# Fitting an antibody to an alphabaculovirus endonuclease

How does an antibody grip a surface where exposed hydrocarbon sits beside lysine, arginine and aspartate? Nonpolar side chains gain from being covered, while charged ones give up water at a cost unless they find a partner. This site on an alphabaculovirus endonuclease poses both problems.

Target sequence: MRHQSLYALYIIKTASRQYYTGISKNISQRFRQHQSGRGAKFLRSKTDLQLVYCSQNILCLGCALRVERRLKKRPISFKLKLIDRLINLEQLISFDCERNLCRK

Starting antibody Fv: VH: QVQLVQSGGGVVQPGRSLKLSCLASGYTETDYWINWVKQRPGRGLEWIGRIHPKFDEIHYNQDFKDRFTISRDKSKNTLYLQMNSLRPEDTAVYYCARGLALFIDDWGQGTLVTVSS VL: DIQMTQSPSTLSASVGDRVTITCKASENVTIFLSWYQQKPGKAPKLLIYGATFLQTGVPSRFSGSGSGTDFTLTISSLQPDDFATYYCGQTIYVPMTFGQGTKVEVK

Structure prediction before any mutation:
């Protein structure tokens, strides 16, 4: 029996050109939470949220947290390359998945 | 608000060239692709290609690549579609439209090109 | 190239009707499917992106569903402003491609 514990990376753009990075096992549900003001504190005061990137659910929690942290440190221009598929998520997980829990 | 304002259309004879313009107005951010889309009378939408103003990356539909060229003038915040060797089947409304990989969200008003002998 | 096939090509409906339009992709496009509304003489307008996400300013009577190859646009209660042509489009593969359109007209 396989558990569905894999995460996807997503990015939300605000009306003021802020790019919020997150991870979730269910992006659809999480995005609706953000839109309704029941999500991340940063997004609660923002209107006109737009989902601009979503990956497949391929990351274990450990790798998802690492990718999220790395991406949050990057400038908007780097995030845009991911958003526009000029680079792929796999290029962000160039470090080894030590437990081999991620789906390729 | 972002507005894409188009110009440069008209009536031309087969074999001639025409250059369409798309001015991005209302903001200076270069975060979005600008797409070109063709719509023949009574027909659906056909994607021509796109340019990313920040990265100068250009993608083409191969059906158009040999006769159509996408470019921009950075100083004027204007995108161009150069159409060469025009044929009667190029008669259409041409749209520029901004978007990302996930969607195309804002469209210009369209420019009519008529190619007739 | 990914072929997008819409059904029906034309749909006659009355105000208040529930309207359903389908779109089938020839290959898996996951959720990179958008729905557009177009009125005569005007540019297309984005309604739904990512198969299910409502664009800002679009009335909640519009909804989208599906993933992979089979997608549906639903108008829960048709309004006078909704008589238009609707297109689906995929954005994951180059060239981007659109369905042939579905005209929703007055019954």
């Amino acid at each position: 029996m396989r558990h569905q514990s894999l995460y996807a990376l997503y990015i939300i753009k605000t009306a003021s050109r802020q790019y919020y990075t997150g991870i979730s096992k269910n992006i659809s549900q999480r995005f609706r939470q953000h839109q309704s003001g029941r999500g991340a504190k940063f997004l609660r005061s923002k209107t006109d949220l737009q989902l601009v990137y979503c990956s497949q659910n391929i990351l274990c929690l450990g790798c998802a947290l690492r990718v999220e942290r790395r991406l949050k440190k990057r400038p908007i221009s780097f995030k845009l390359k991911l958003i526009d598929r000029l680079i792929n998520l796999e290029q962000l997980i160039s470090f080894d998945c030590e437990r081999n829990l991620c789906r390729k | 608000q972002v507005q894409l304002v188009q110009s440069g259309g008209g009536v031309v004879q087969p074999g001639r060239s025409l250059k369409l313009s798309c001015l991005a107005s209302g903001y200076t951010e270069t975060d979005y692709w600008i797409n070109w889309v063709k719509q023949r009378p009574g027909r659906g939408l056909e994607w021509i290609g796109r340019i990313h103003p920040k990265f100068d990356e250009i993608h083409y539909n191969q059906d158009f690549k040999d006769r159509f060229t996408i470019s921009r003038d950075k100083s004027k915040n204007t995108l161009y579609l150069q159409m060469n060797s025009l044929r009667p089947e190029d008669t259409a409304v041409y749209y520029c439209a901004r978007g990302l990989a996930l969607f195309i969200d804002d469209w210009g008003q369209g420019t009519l090109v008529t190619v007739s002998s | 190239d990914i072929q997008m096939t819409q059904s029906p090509s034309t749909l006659s409906a009355s105000v208040g009707d529930r309207v359903t339009i389908t779109c089938k992709a020839s290959e898996n496009v996951t959720i990179f499917l958008s729905w557009y509304q177009q009125k005569p003489g005007k540019a297309p307008k984005l309604l739904i992106y990512g198969a299910t996400f409502l664009q800002t300013g679009v009335p909640s009577r519009f909804s989208g569903s599906g993933s992979g190859t089979d997608f549906t646009l639903t108008i829960s209660s048709l309004q006078p402003d909704d008589f238009a042509t609707y297109y689906c489009g995929q954005t994951i593969y180059v060239p981007m491609t659109f369905g042939q359109g579905t005209k929703v007209e007055v019954k």

All structures and binding effects here are predictions from computer-built interfaces, not measurements. H: and L: mark the heavy and light chains, each numbered sequentially, and unprefixed residues belong to the target. Each step edits the best design so far, the parent.

## Step 1: L:tyrosine 49 to glycine

Does this edit affect binding?

Result: It seems to; predicted binding weakens sharply. L:Tyr49, a framework residue, packs against Leu51 and hydrogen-bonds to its backbone. Glycine does neither, so the edit probably removes an anchor. The parent stays.

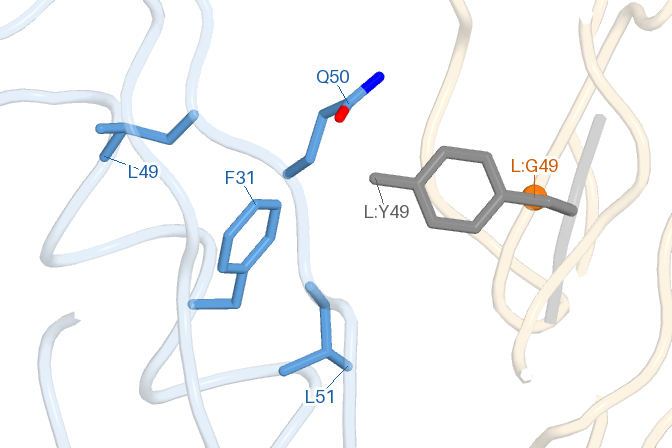
L:tyrosine 49 to glycine near Gln50 and Leu51, with the old side chain gray, the new residue orange and the target blue. In every panel, a dashed line is a polar contact in that particular model; the text goes by what most predictions agree on, which may be fewer bonds.

## Step 2: H:phenylalanine 103 to tyrosine

Does the added hydroxyl damage binding?

Result: It doesn't; predicted binding is about level. In CDR-H3, H:Phe103 lies against Gln50 and Val52. Tyrosine gains a hydrogen bond to Gln50 but leaves Val52, perhaps an even trade. The parent stays.

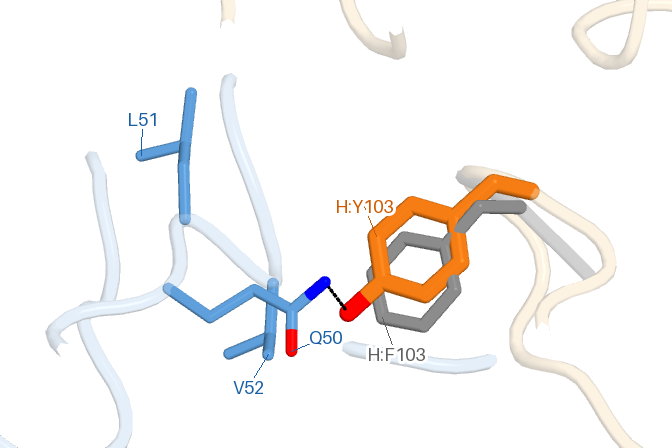
H:phenylalanine 103 to tyrosine, with Gln50 and Val52.

## Step 3: H:alanine 101 to asparagine

Is this edit bad news for binding?

Result: Yes, modelled binding suffers. H:Ala101 in CDR-H3 nestles against Asp84 and Arg85, whereas asparagine touches only Arg85. Its amide may lose water without earning a hydrogen bond. The edit is dropped.

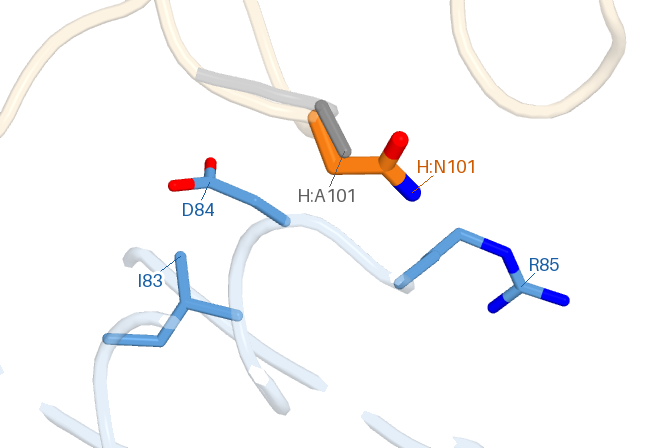
H:alanine 101 to asparagine, with Asp84 and Arg85.

## Step 4: H:tryptophan 33 to tyrosine, L:phenylalanine 53 to alanine

Keep or toss this pair?

Result: Toss; predicted binding is far worse. In the parent, H:Trp33 in CDR-H1 hydrogen-bonds to Asp84 and touches Leu86, while L:Phe53 in CDR-L2 covers Ser28, Phe31 and Leu51. Both side chains shrink, and the complex cannot be modelled reliably, so neither can be singled out.

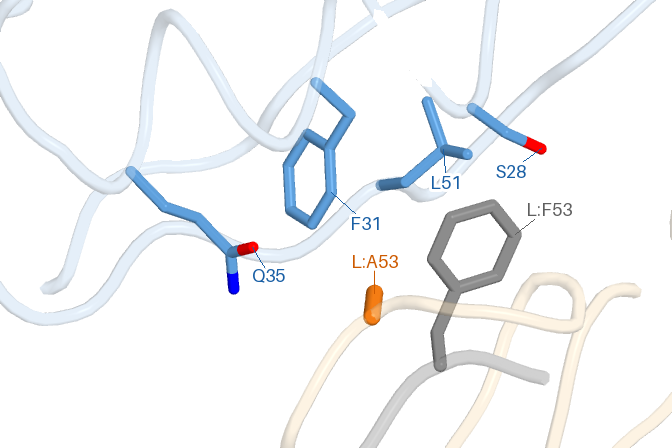
L:phenylalanine 53 to alanine, with Ser28, Phe31 and Leu51.

## Step 5: H:leucine 102 to methionine, L:threonine 30 to serine

Does binding survive these edits intact?

Result: Yes, and it is predicted to improve. Methionine keeps leucine's contacts from CDR-H3 to Leu51 and Val52, and its flexible chain may fit them better. In CDR-L1, serine gives up threonine's faint touch on Gln56. Either edit could be responsible, and both enter the parent.

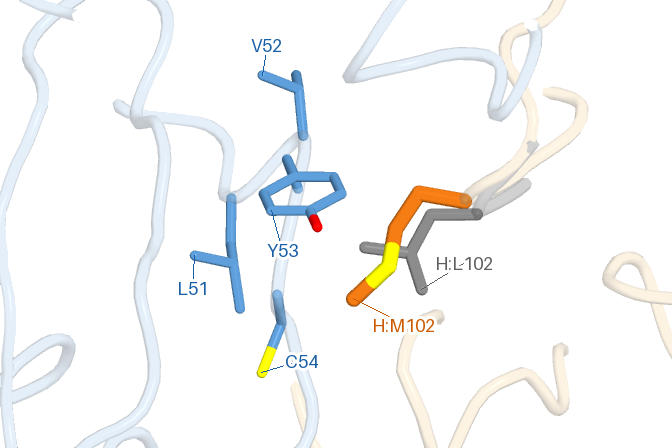
H:leucine 102 to methionine, with Leu51 and Val52.

## Step 6: H:alanine 101 to proline, L:isoleucine 92 to glutamine

Do these edits impair binding?

Result: No, computed binding improves. In this parent, H:Ala101 makes a backbone hydrogen bond to Asp84. Proline packs against Asp84 and Arg85, bonds to Arg85 through its backbone, and may stiffen the loop. L:Gln92 in CDR-L3 also makes a backbone bond to Arg85, where isoleucine had no lasting contact. Both are carried forward and share the credit.

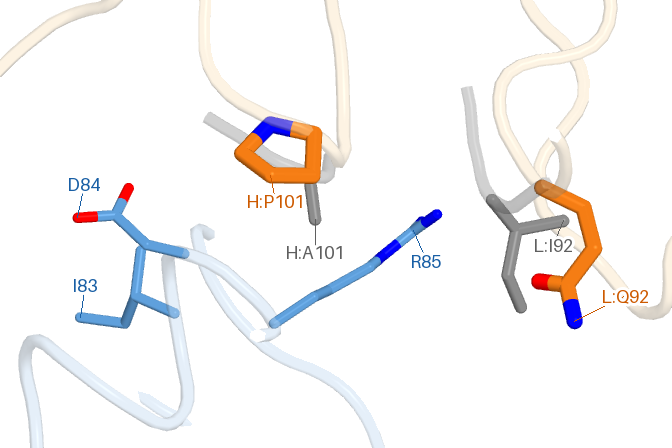
H:alanine 101 to proline and L:isoleucine 92 to glutamine, with Asp84 and Arg85.

## Step 7: L:phenylalanine 53 to isoleucine

Does replacing this ring affect binding?

Result: It seems to; predicted binding improves. Phenylalanine spreads over Ile27, Ser28, Phe31 and Leu51, while isoleucine keeps only Phe31 and Leu51. A compact, branched side chain may suit this nonpolar patch better, despite touching less. It joins the parent.

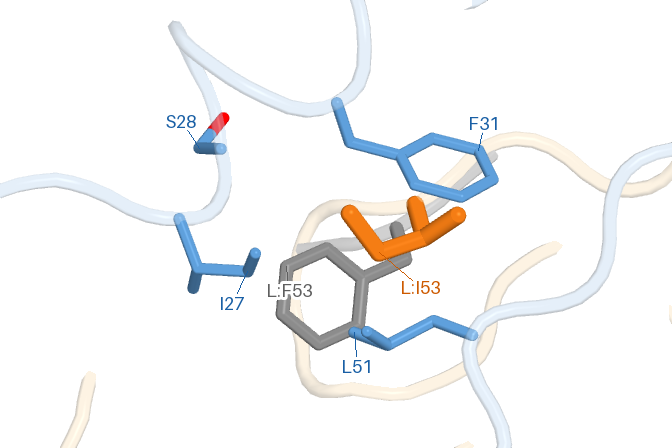
L:phenylalanine 53 to isoleucine, with Ile27, Ser28, Phe31 and Leu51.

## Step 8: H:methionine 102 to glutamate, L:isoleucine 31 to leucine

Does this pair damage binding?

Result: It does; predicted binding suffers badly. The parent sets H:Met102 against Leu51 and Val52, and L:Ile31 of CDR-L1 against Cys54. The variant finds no trustworthy placement. Burying a carboxylate against hydrocarbon is the likelier cause, though leucine may contribute. Both are dropped.

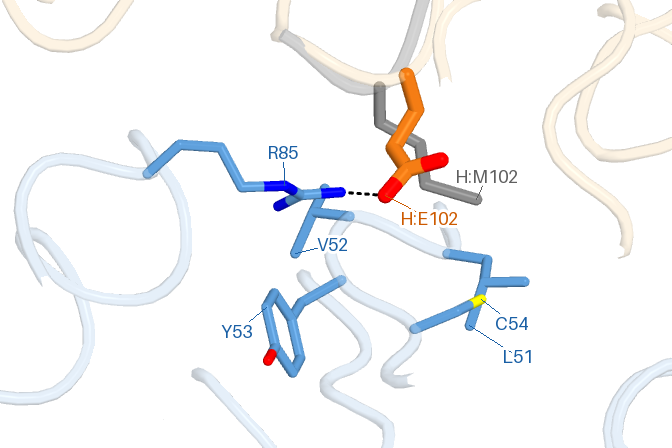
H:methionine 102 to glutamate, with Leu51, Val52 and Cys54.

## Step 9: H:threonine 30 to valine

Is losing this hydroxyl bad news?

Result: Yes, modelled binding falls. Neither side chain holds a steady target contact, so the effect is probably indirect. Its CDR-H1 neighbours lose packing, H:Thr28 against Arg17, and H:Asp31 and H:Tyr32 against Lys13. The parent stays.

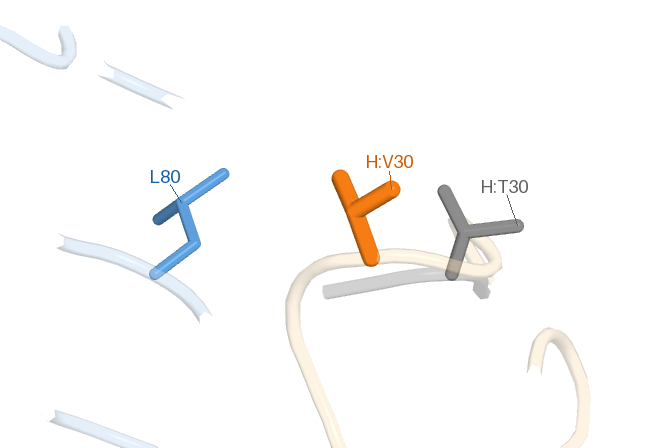
H:threonine 30 to valine near Leu80, with the old binder overlaid on the new pose.

## Step 10: H:tyrosine 32 to leucine, L:serine 30 to asparagine

Keep or toss these two?

Result: Toss; predicted binding worsens. H:Tyr32 hydrogen-bonds to Lys13 and Gln50, but leucine loses touch with the target, and H:Asp31 loses its salt bridge to Lys13. L:Asn30 gains a hydrogen bond to Gln56, apparently without making up the difference.

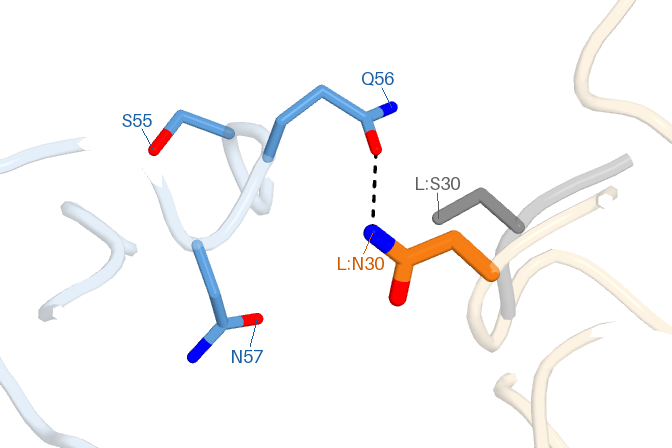
L:serine 30 to asparagine, with Gln56.

## Step 11: H:phenylalanine 103 to tyrosine, L:leucine 54 to tryptophan

Does binding come through intact?

Result: No, it is predicted to weaken. Tyrosine again bonds to Gln50, now giving up packing on both Gln50 and Val52. In CDR-L2, leucine grazes Gln35, whereas tryptophan reaches Arg32. Tyrosine alone is neutral in step 2, but the parent has changed, so the cause is uncertain. Neither is kept.

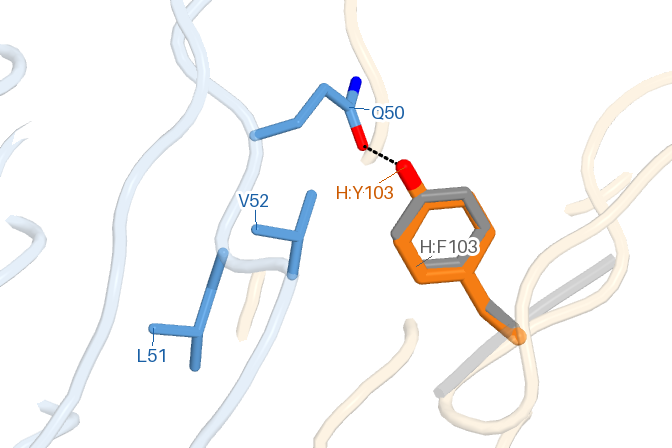
H:phenylalanine 103 to tyrosine, with Gln50, Leu51 and Val52.

## Step 12: H:proline 101 to leucine, L:leucine 54 to isoleucine

Does this pair impair binding?

Result: Yes, computed binding is impaired. H:Leu101 still touches Arg85 but loses proline's backbone bond to it and the packing on Asp84. L:Ile54 only brushes Gln35, as before, which makes the heavy-chain edit the likelier cause. The parent stays.

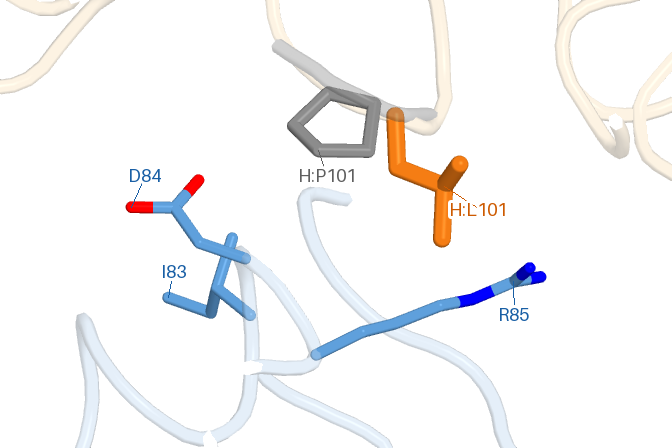
H:proline 101 to leucine, with Asp84 and Arg85.

## Step 13: L:serine 30 to isoleucine

Does a larger side chain here affect binding?

Result: It seems to; predicted binding weakens. Isoleucine packs against Gln56, which serine hardly reaches, while H:Asp31 loses packing on Lys13. These contacts do not clearly explain the decline. Serine stays.

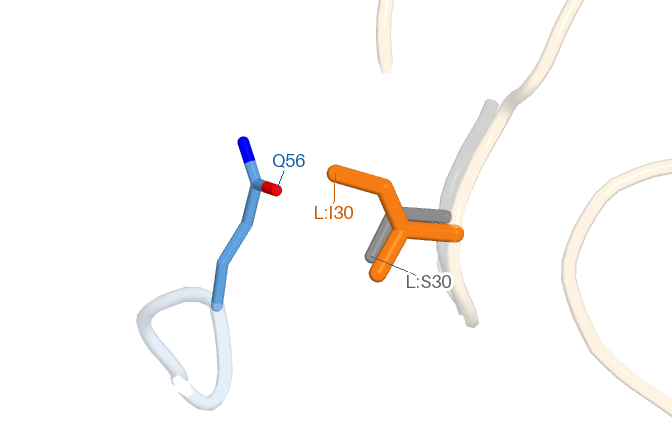
L:serine 30 to isoleucine, with Gln56.

## Step 14: H:proline 101 to alanine, L:threonine 52 to serine

Do these edits damage binding?

Result: They do; modelled binding suffers. Alanine still packs against Asp84 and Arg85, but its backbone bond goes to Asp84 instead of Arg85. In CDR-L2, serine loses threonine's hydrogen bond and packing with Ser28. Either change could matter, and both are dropped.

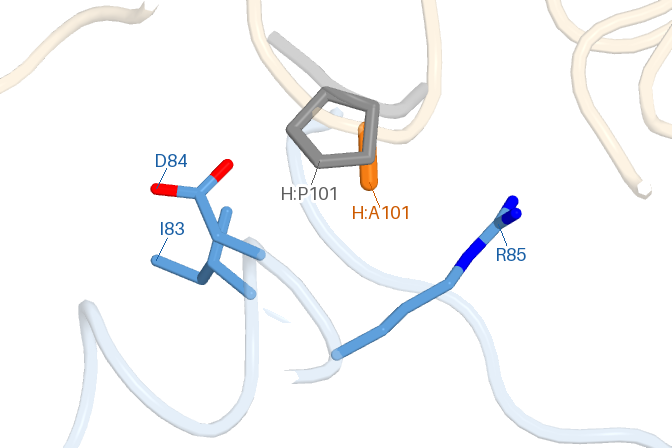
H:proline 101 to alanine, with Asp84 and Arg85.

## Step 15: H:threonine 28 to glutamate

Is a new charge here bad news?

Result: No, the prediction is about neutral. Both side chains rest against Arg17, and glutamate forms no salt bridge despite the opposite charge. The parent stays.

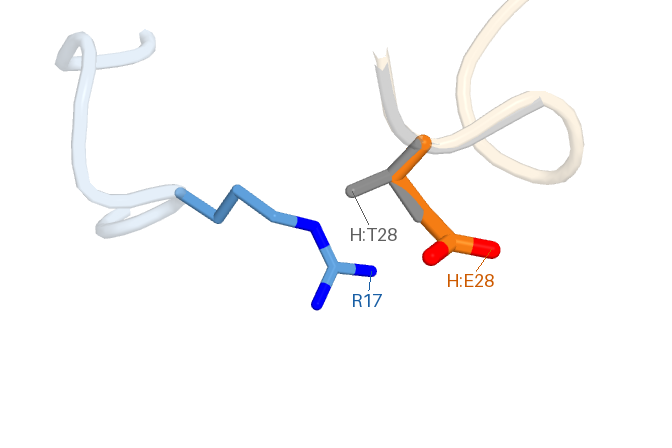
H:threonine 28 to glutamate, with Arg17.

## Step 16: H:aspartate 31 to asparagine, H:phenylalanine 103 to threonine

Keep or toss this combination?

Result: Toss; predicted binding worsens. H:Asp31 forms salt bridges with Lys13 and Arg17, whereas neutral asparagine turns to Leu80 and Asp84, and H:Glu29 takes over the bridges. H:Thr103 loses Val52 and scarcely reaches Gln50. Lost packing and rearranged charges may both contribute.

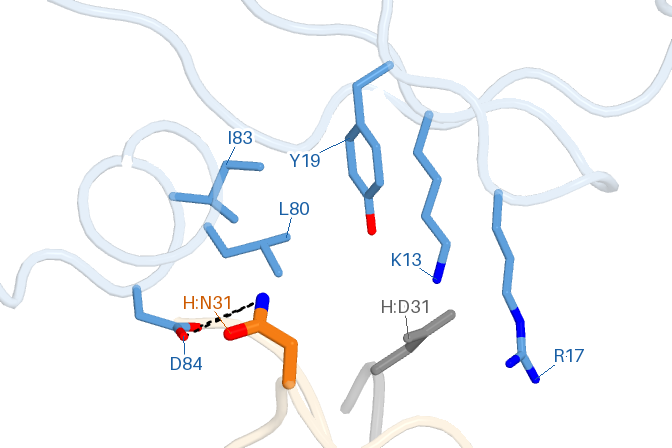
H:aspartate 31 to asparagine, with Lys13, Arg17, Leu80 and Asp84.

## Step 17: H:tyrosine 32 to serine, H:proline 101 to tryptophan

Does binding survive this pair intact?

Result: No, it is predicted to weaken. Serine loses tyrosine's bonds to Lys13 and Gln50. Tryptophan packs against Asp84 and Arg85 but, like alanine, makes its backbone bond to Asp84. The two effects cannot be separated, and the parent stays.

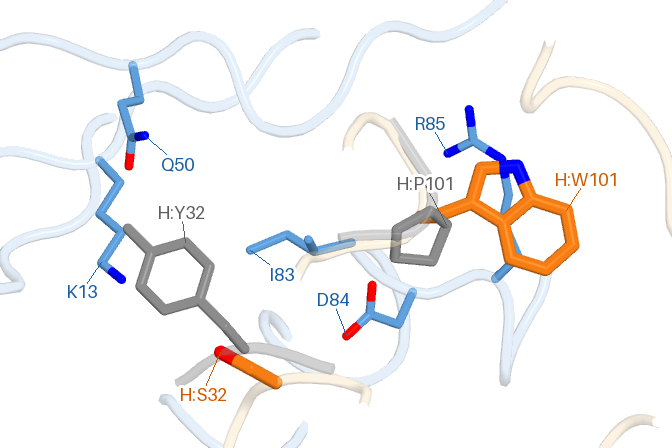
H:proline 101 to tryptophan and H:tyrosine 32 to serine, with Lys13, Gln50, Asp84 and Arg85.

## What does this target want?

The best design comes from step 7 and is predicted to bind far better than the start, with a confidently modelled interface. It carries H:Pro101, H:Met102, L:Ser30, L:Ile53 and L:Gln92.

Final antibody Fv: VH: QVQLVQSGGGVVQPGRSLKLSCLASGYTETDYWINWVKQRPGRGLEWIGRIHPKFDEIHYNQDFKDRFTISRDKSKNTLYLQMNSLRPEDTAVYYCARGLPMFIDDWGQGTLVTVSS VL: DIQMTQSPSTLSASVGDRVTITCKASENVSIFLSWYQQKPGKAPKLLIYGATILQTGVPSRFSGSGSGTDFTLTISSLQPDDFATYYCGQTQYVPMTFGQGTKVEVK

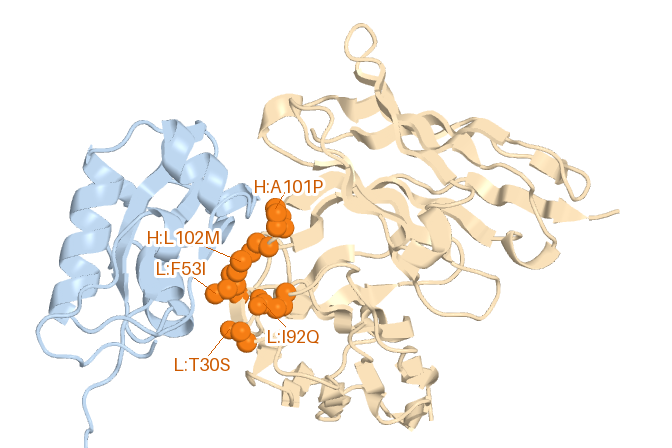
The final complex, with the target pale blue, the binder pale orange and the changed side chains as orange spheres.

The predictions favor nonpolar cover for Phe31, Leu51 and Val52, supplied by L:Ile53, H:Leu100, H:Met102 and H:Phe103, with L:Tyr49 bonding to the Leu51 backbone.

Around that patch, they favor matched polar partners: H:Asp31 for Lys13 and Arg17, H:Tyr32 for Lys13 and Gln50, and H:Trp33 and H:His52 for Asp84. Arg85 is met by backbone bonds from H:Pro101 and L:Gln92. Some of these preferences rest on paired edits or on contacts alone.

They disfavor stripping away the tyrosines, putting charge against the nonpolar patch, replacing H:Pro101 or H:Thr30, and enlarging L:Ser30. An added contact does not by itself make a better predicted binder.